The target is the protein-lysine N-methyltransferase EFM6 from Mucorales, or possibly one domain of it: MTSTFLAEDFAKLVLRGHAQEDACSIHSTQSSDSEDPFKKLDLVENRPPSEAHVSFVEVEGLSEPIALAEDLSGGCGGRIWEAARVMTDYCLWRSRHEPEWMSGKHVLELGSGTGLVGLAIAKGCHPDSMLLTDQLQMLDLMQRNIGLNKAHNNTQACVLNWGEPIPENITRPDIILASDCVYLEVAFQPLIDTLMLLTDENTEIYMSYRKRRKADKRFFQMARKRFILTEVEDPKRSTYQKEGLRLYQLTKKSSK

The starting design is a minibinder of 64 residues: SEREEFLRGFLAAVKKYLGDEIASQFKEEVEFLLERARGMSDEQFENFKRFLFRMIKYLIRQRQ

Here is the predicted structure of the unmutated complex.
């Protein structure tokens, strides 16, 4: 099928998304005679991941691989994994050299996806809790991967949509991890707003990032209005920095 | 392709509701997003659409 749709016809399809994905207060103060443009985007039911598609990921510093109930052989997954590796390598290295770093800490991961990073850190850094967060459609996958890795002792999954109110069952974390969350401009402000809601001046925030575009500078310009960004020093920095990867620590600015 | 047509429709929605400046920035990334979308399973692409939809709804509500 060639490109037979007008962009306006596609805009109607995209903008007629569904409301039942969101249990939060995304509601129609804009509901008039025109349809909610977002109601038709829910075209596929959630499915449990197939057990035939379990992948194993070796993580430096762990004695056993992380098991994931998703086929990771396709597409651009390798690039996402590289930013994930920067995060896991740093956290595991630091915990070996500072064993008390995550002791007693509650850690939250934004945009957990399969949960690879959060699971690796839960197992190797031993925080008191690790909360994997993503949109609703990722919840079953995160929960299954927690089970595959026998991580229920300190790891849970929860829905958290960027830009929306923080669910009341989420307590403010001590450490926030965000691996490869910076790549879509429409998500920059929602991500920053979520970070502002989850953090105070004492919260440690770590963000791994692969440089892709000039547009990514806009995120950092926006973030520097609210956070102090410091590039993390670690033993592998000179290696991954040459490949366009960065690891930042963000500290919420004082209101003064 | 169907995924390309979706992403073009998404760009048109960004232009209509969020303005030309934001749409222009997203347009420069279309080839990157298309390549990312081609590597997704059908389930992954549906979840990606839901993510994009949620981000747009947030930005539209912020302007009101």
């Amino acid at each position: 099928m060639t490109s037979t749709f007008l962009a306006e016809d596609f805009a109607k399809l995209v903008l007629r998304g569904h409301a039942q994905e969101d249990a939060c207060s995304i509601h129609s103060t804009q509901s008039s005679d025109s349809e909610d443009p977002f109601k038709k985007l829910d075209l596929v039911e959630n499915r449990p991941p197939s057990e035939a598609h379990v992948s194993f990921v070796e993580v430096e510093g762990l004695s056993e691989p992380i098991a994931l109930a998703e086929d990771l052989s396709g597409g651009c997954g390798g690039r996402i994994w590289e930013a994930a590796r920067v995060m896991t390598d740093y956290c595991l290295w630091r915990s070996r050299h500072e064993p008390e770093w995550m002791s007693g800490k509650h850690v939250l991961e934004l945009g957990s996806g399969t949960g690879l990073v959060g699971l690796a850190i839960a197992k190797g850094c031993h925080p008191d809790s690790m909360l994997l967060t993503d949109q609703l459609q990722m919840l079953d996958l995160m929960q299954r991967n927690i089970g595959l890795n026998k991580a229920h002792n300190n790891t849970q999954a929860c829905v958290l949509n960027w830009g929306e109110p923080i669910p009341e069952n989420i307590t403010r974390p001590d450490i926030i991890l965000a691996s490869d969350c910076v790549y879509l401009e429409v998500a920059f402000q929602p991500l920053i707003d979520t970070l502002m809601l989850l953090t105070d001046e004492n919260t440690e925030i770590y963000m791994s990032y692969r440089k892709r575009r000039k547009a990514d500078k806009r995120f950092f310009q926006m973030a520097r209005k609210r956070f102090i960004l410091t590039e993390v020093e670690d033993p592998k920095r000179s290696t991954y920095q040459k490949e366009g990867l960065r690891l930042y620590q963000l500290t919420k600015k004082s209101s003064k | 392709s169907e995924r390309e047509e979706f992403l073009r429709g998404f760009l048109a929605a960004v232009k209509k509701y969020l303005g030309d400046e934001i749409a222009s920035q997203f347009k420069e990334e279309v080839e990157f997003l298309l390549e990312r979308a081609r590597g997704m399973s059908d389930e992954q692409f549906e979840n990606f659409k839901r993510f994009l939809f949620r981000m747009i709804k947030y930005l539209i509500r912020q302007r009101q």

No affinity measurements lie behind what follows; the structures and the outcomes are all computed predictions.

The site combines nonpolar target residues, including Val14, Phe38, Trp162, Leu184 and Val186, with polar ones such as Gln135, Gln137 and Glu164. All three helices of the binder touch it, the third most extensively. Each variant is made from, and compared with, the best design so far, called the working design. Substitutions always refer to the binder.

Gly9→Leu, in the first helix, leaves the score about level and is not kept. Glycine only grazes target Phe10 and Val14, and leucine, in a shifted pose, only grazes target Leu13. The added hydrophobic bulk apparently finds little to rest against.

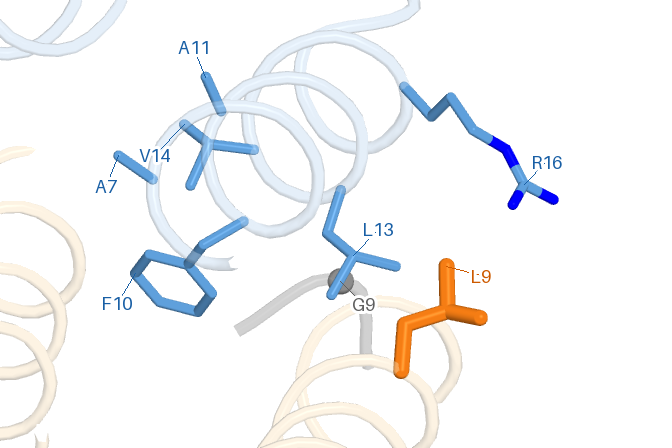
Gly9→Leu near target Phe10, Leu13 and Val14, with the old residue in gray, the new one in orange and target residues in blue. In every panel, a dashed line is a polar contact in that particular model; some don't hold up in repeat predictions, and the text doesn't count them.

Glu43→Leu, in the third helix, is far superior by the score and becomes the working design. Glutamate forms a salt bridge with target Arg47, whereas leucine lies against that arginine and also against target Met138 and Leu141. Covering these nonpolar side chains is probably worth more than the ion pair. The binder also shifts, which may contribute: its Glu29 gains a salt bridge to target Arg212, and its Asn47 a hydrogen bond to target Asp134.

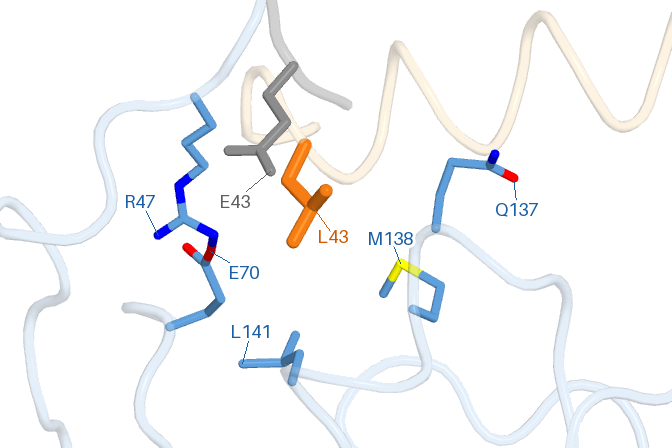
Glu43→Leu beside target Arg47, Met138 and Leu141.

Asn47→His, one turn farther along, is expected to give a much weaker binder, so asparagine stays. Both residues hydrogen-bond to target Asp134 and Gln135 and touch target Gln137 and Met138. Histidine, however, loses the packing against Gln135, and binder Leu43 parts from Met138 as the pose moves. The ring may be too large to make these bonds without disturbing its neighbors.

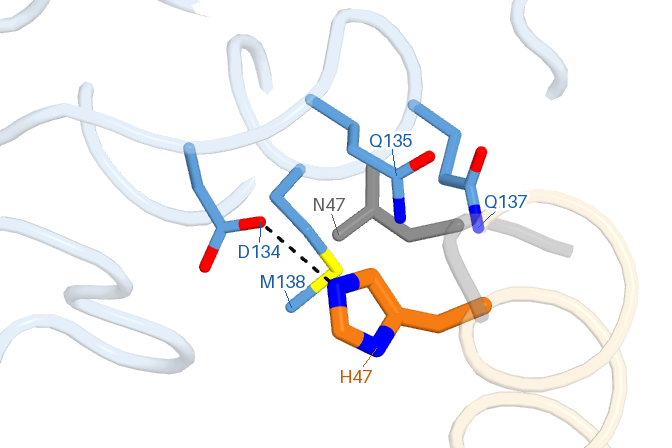
Asn47→His among target Asp134, Gln135, Gln137 and Met138.

With Arg54→Lys, also in the third helix, predicted binding hardly changes, and arginine is retained. Lysine preserves the hydrogen bond to target Gln135 and the contact with target Asn161 but gives up the salt bridge to target Glu164. That ion pair seems to add little.

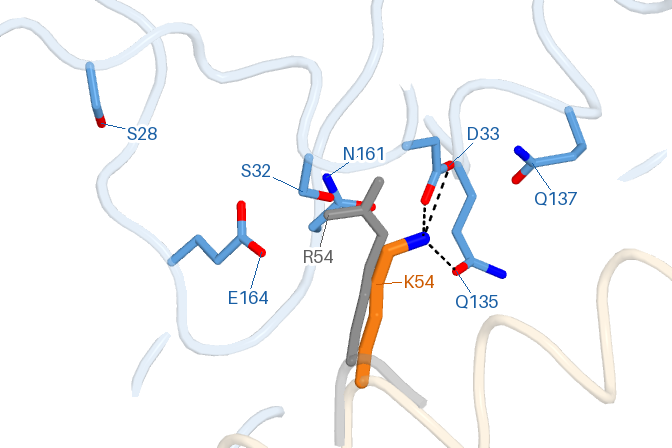
Arg54→Lys with target Gln135, Asn161 and Glu164.

Arg8→Ser, in the first helix, is inferior by the score and is set aside. Arginine merely brushes target Ala7, and serine has no lasting partner. Elsewhere, the salt bridge from binder Glu29 to target Arg212 disappears while one forms from binder Arg50 to target Asp42. The local contacts do not account for the decline.

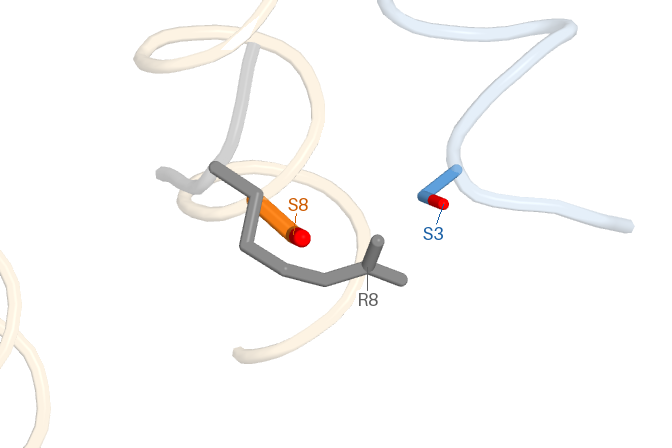
Arg8→Ser near target Ser3.

The double variant Glu28→Asp/Phe48→Leu scores about the same as the working design, which stands. Position 28, in the second helix, has no persistent target contact with either acid. In the third helix, Phe48 rests on target Tyr183, while leucine only skims target Leu184. Binder Glu29 meanwhile settles against target Leu184 and Glu185, perhaps making up for the lost aromatic contact.

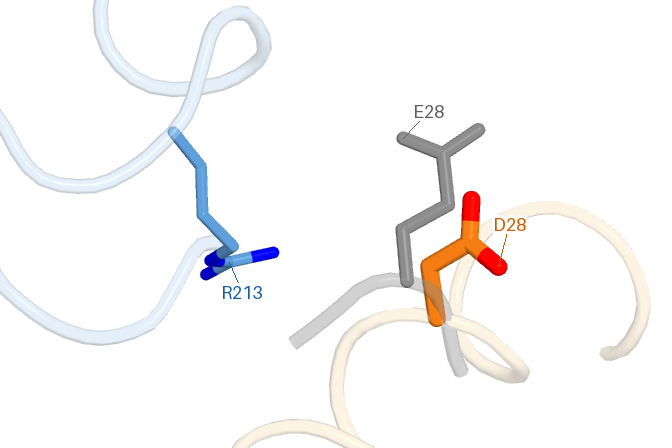
Glu28→Asp near target Arg213.

Gln25→Asp/Gln64→Asn is expected to be a weaker binder and is not adopted. Gln25, in the second helix, lies against target Glu185, and the C-terminal Gln64 hydrogen-bonds to target His18. Both replacements are shorter and lose these contacts, and aspartate may also be repelled by Glu185. Either substitution, or both, could be responsible.

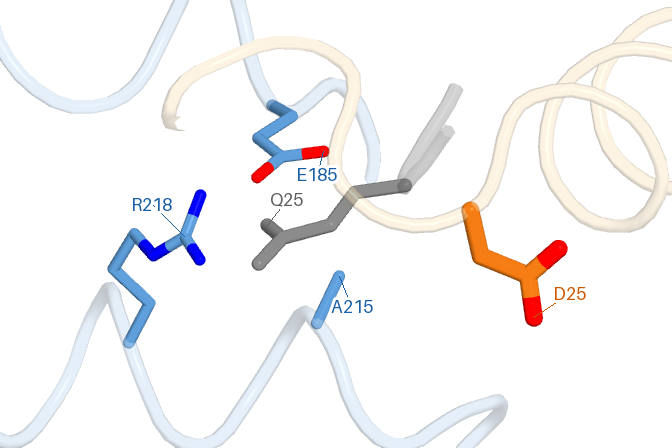
Gln25→Asp with target Glu185, Ala215 and Arg218.

Arg8→Glu proves inferior by the score, and arginine again remains. Like serine, glutamate loses the faint contact with target Ala7 and brings the same exchange of salt bridges elsewhere. Since a neutral and an acidic replacement both fall short, the length or positive charge of arginine may help indirectly, though the contacts do not show how.

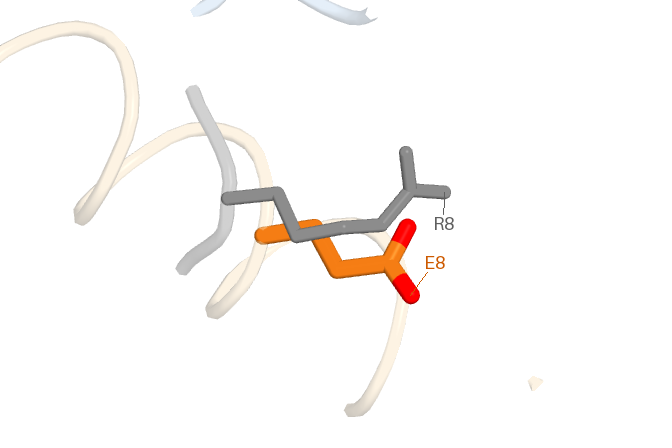
Arg8→Glu, with no target residue close enough to be drawn.

Phe6→Val/Leu33→Ala makes no clear difference to predicted binding and is not carried forward. In the first helix, position 6 trades target Phe5 and Phe10 for target Leu6. In the second, alanine loses the hold that leucine has on target Tyr183 and Leu184. New contacts from binder Glu29 to target Leu184 and Glu185 may compensate as the binder repositions.

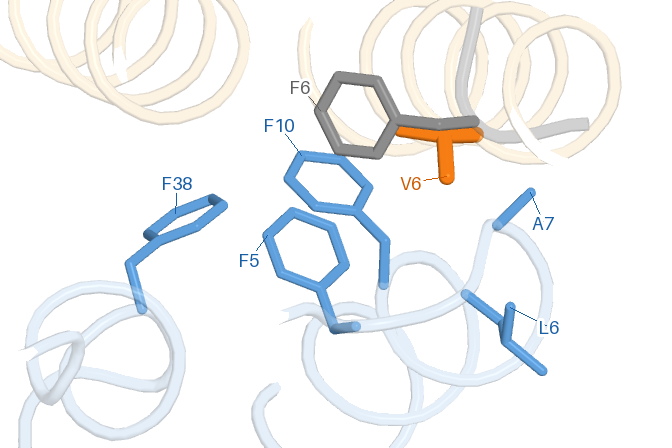
Phe6→Val near target Phe5, Leu6 and Phe10.

Asn47→Tyr is far inferior by the score and is discarded. Tyrosine keeps the backbone hydrogen bond to target Gln135 and the contact with target Met138, but loses the other hydrogen bonds to target Asp134 and Gln135. Histidine retains those bonds and still fares badly, so the likeliest reading is that this position needs compactness as well as polarity.

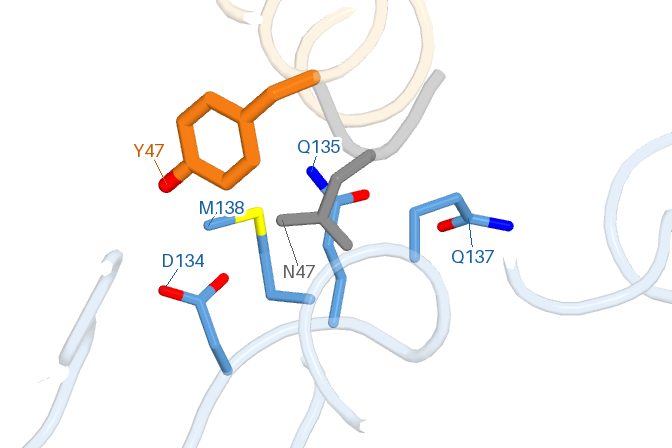
Asn47→Tyr among target Asp134, Gln135, Gln137 and Met138.

A weaker binder is predicted for Phe53→Tyr, in the third helix, so phenylalanine stays. Its ring sits against target Leu13, Val14 and Phe38, and tyrosine loses Leu13. The added hydroxyl is probably a poor match for such nonpolar surroundings, where it would shed water without gaining a hydrogen bond to the target.

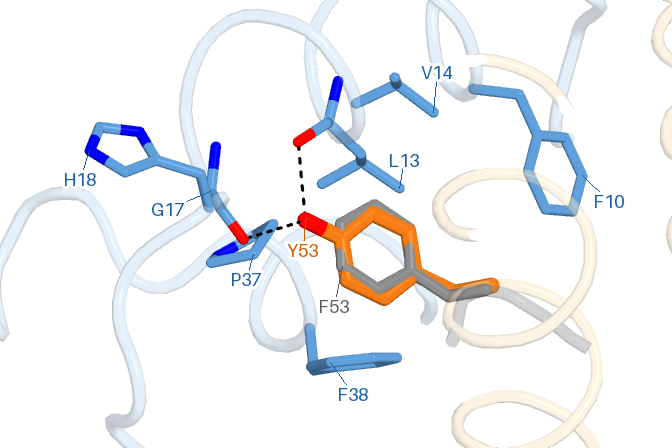
Phe53→Tyr beside target Leu13, Val14 and Phe38.

Glu28→Asp on its own is level by the score and leaves the working design unchanged. The pose moves, but neither acid engages the target consistently. This suggests that Phe48→Leu, its earlier companion, is also close to neutral.

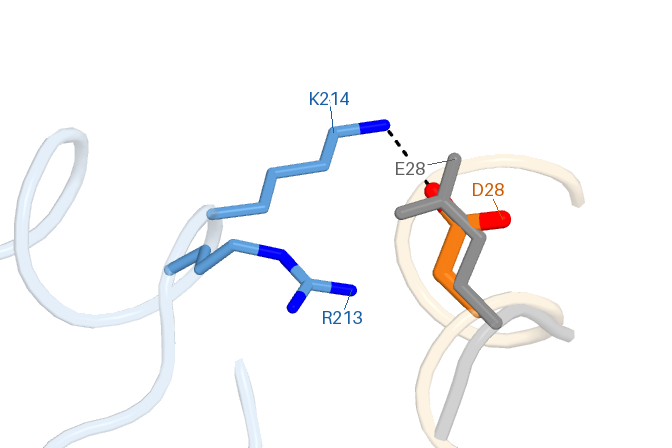
Glu28→Asp near target Arg213 and Lys214.

Tyr17→Asp, in the first helix, is expected to bind about as well as the working design and is not kept. Tyrosine leans on target Ala11 and Leu15, whereas aspartate holds on to nothing. An aromatic residue can thus touch the target while apparently contributing little.

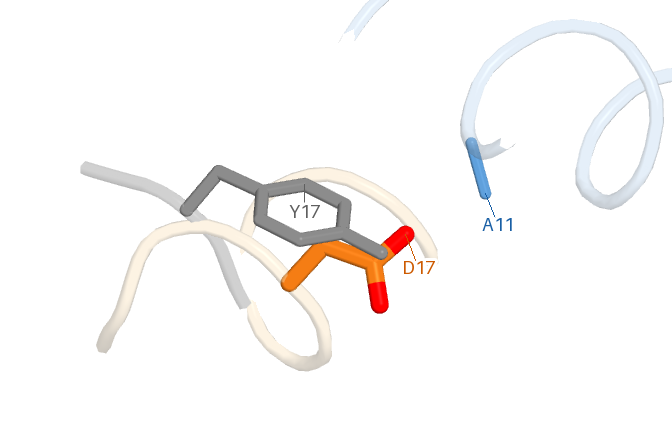
Tyr17→Asp near target Ala11, with the old binder laid onto the new pose.

Phe48→Lys is superior by the score and joins Leu43 in the working design. Phenylalanine packs against target Tyr183, which lysine scarcely reaches, so the direct contact does not explain the gain. In the shifted pose, binder Glu28 meets target Arg213, and binder Glu29 leaves target Arg212 for target Tyr183 and Leu184. Because the variant with leucine here shows no gain, removing the ring seems insufficient; the charge or flexibility of lysine may help the second helix settle.

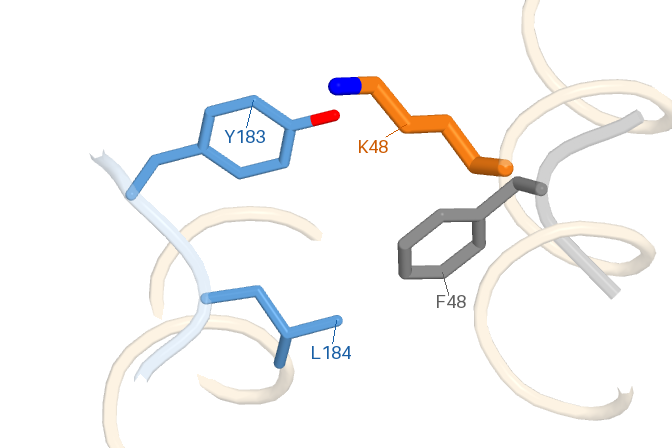
Phe48→Lys beside target Tyr183 and Leu184.

For Glu28→Asn the score is essentially unchanged, and glutamate stays. Asparagine maintains the contact with target Arg213 and adds a hydrogen bond to target Glu185. Such a bond may yield little when it simply replaces bonds to water.

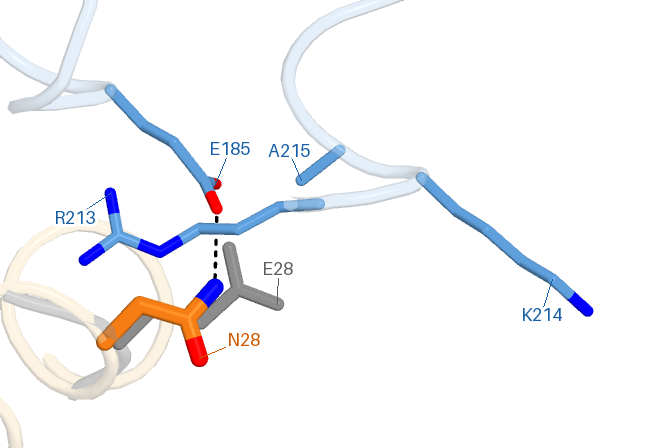
Glu28→Asn with target Glu185 and Arg213.

Glu2→Ser/Arg50→Gln is expected to be a stronger binder, and both substitutions enter the working design. Near the N terminus, glutamate has no stable contact and serine lightly touches target His18. In the third helix, glutamine keeps the packing on target Gln137 but gives up arginine's salt bridge and backbone hydrogen bond to target Asp42. Binder Leu43 also gains a contact with target Glu70 as the pose adjusts. A better overall fit is plausible, but the benefit cannot be assigned to either substitution alone.

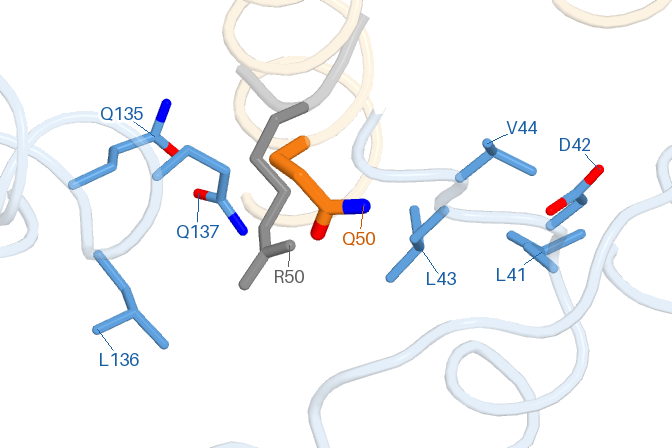
Arg50→Gln near target Asp42 and Gln137.

Phe6→Met is neither superior nor inferior by the score, and phenylalanine is retained. The ring now lies on target Val14 and His18, while methionine makes no sustained contact. As at binder position 17, packing from the first helix appears dispensable.

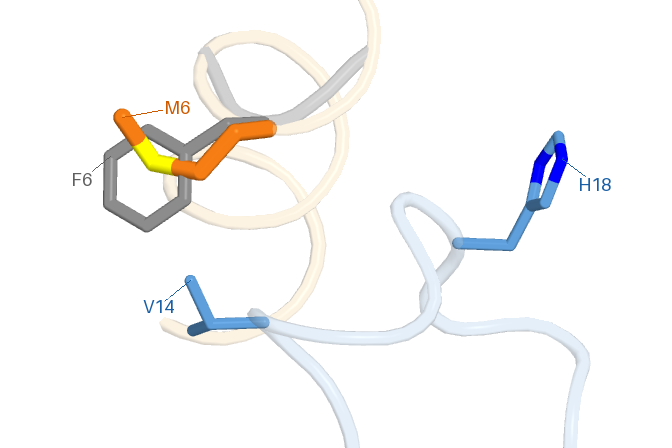
Phe6→Met beside target Val14 and His18.

The best design overall carries Glu2→Ser/Glu43→Leu/Phe48→Lys/Arg50→Gln. It is far superior to the start by the score, and its interface is predicted with confidence. Its sequence is: SSREEFLRGFLAAVKKYLGDEIASQFKEEVEFLLERARGMSDLQFENKKQFLFRMIKYLIRQRQ

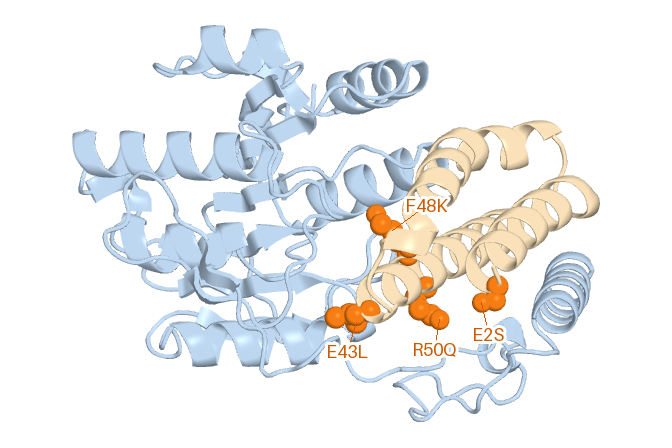
The final complex, with the target in pale blue, the binder in pale orange and the side chains that differ from the start as orange spheres.

The predictions favor a binder whose third helix carries the interface. They prefer a nonpolar side chain such as leucine at position 43, against target Met138 and Leu141; a compact asparagine at 47, hydrogen-bonded to target Gln135; and phenylalanine at 53, on the nonpolar surface around target Val14. Binder Phe51, Met55 and Tyr58 cover the region of target Trp162, Ala187 and Pro190 in the model, although no variant tests them. Lysine is favored over phenylalanine at binder position 48, and Ser2 and Gln50 are favored as a pair.

The changes to avoid in the binder are a ring at 47, an added hydroxyl at 53, serine or glutamate in place of Arg8, and the combination of Asp25 and Asn64. Positions 6, 9, 17, 28, 33 and 54 tolerate the replacements tried. On this target, predicted binding appears to depend more on well-placed nonpolar packing and a close polar fit than on the number of salt bridges.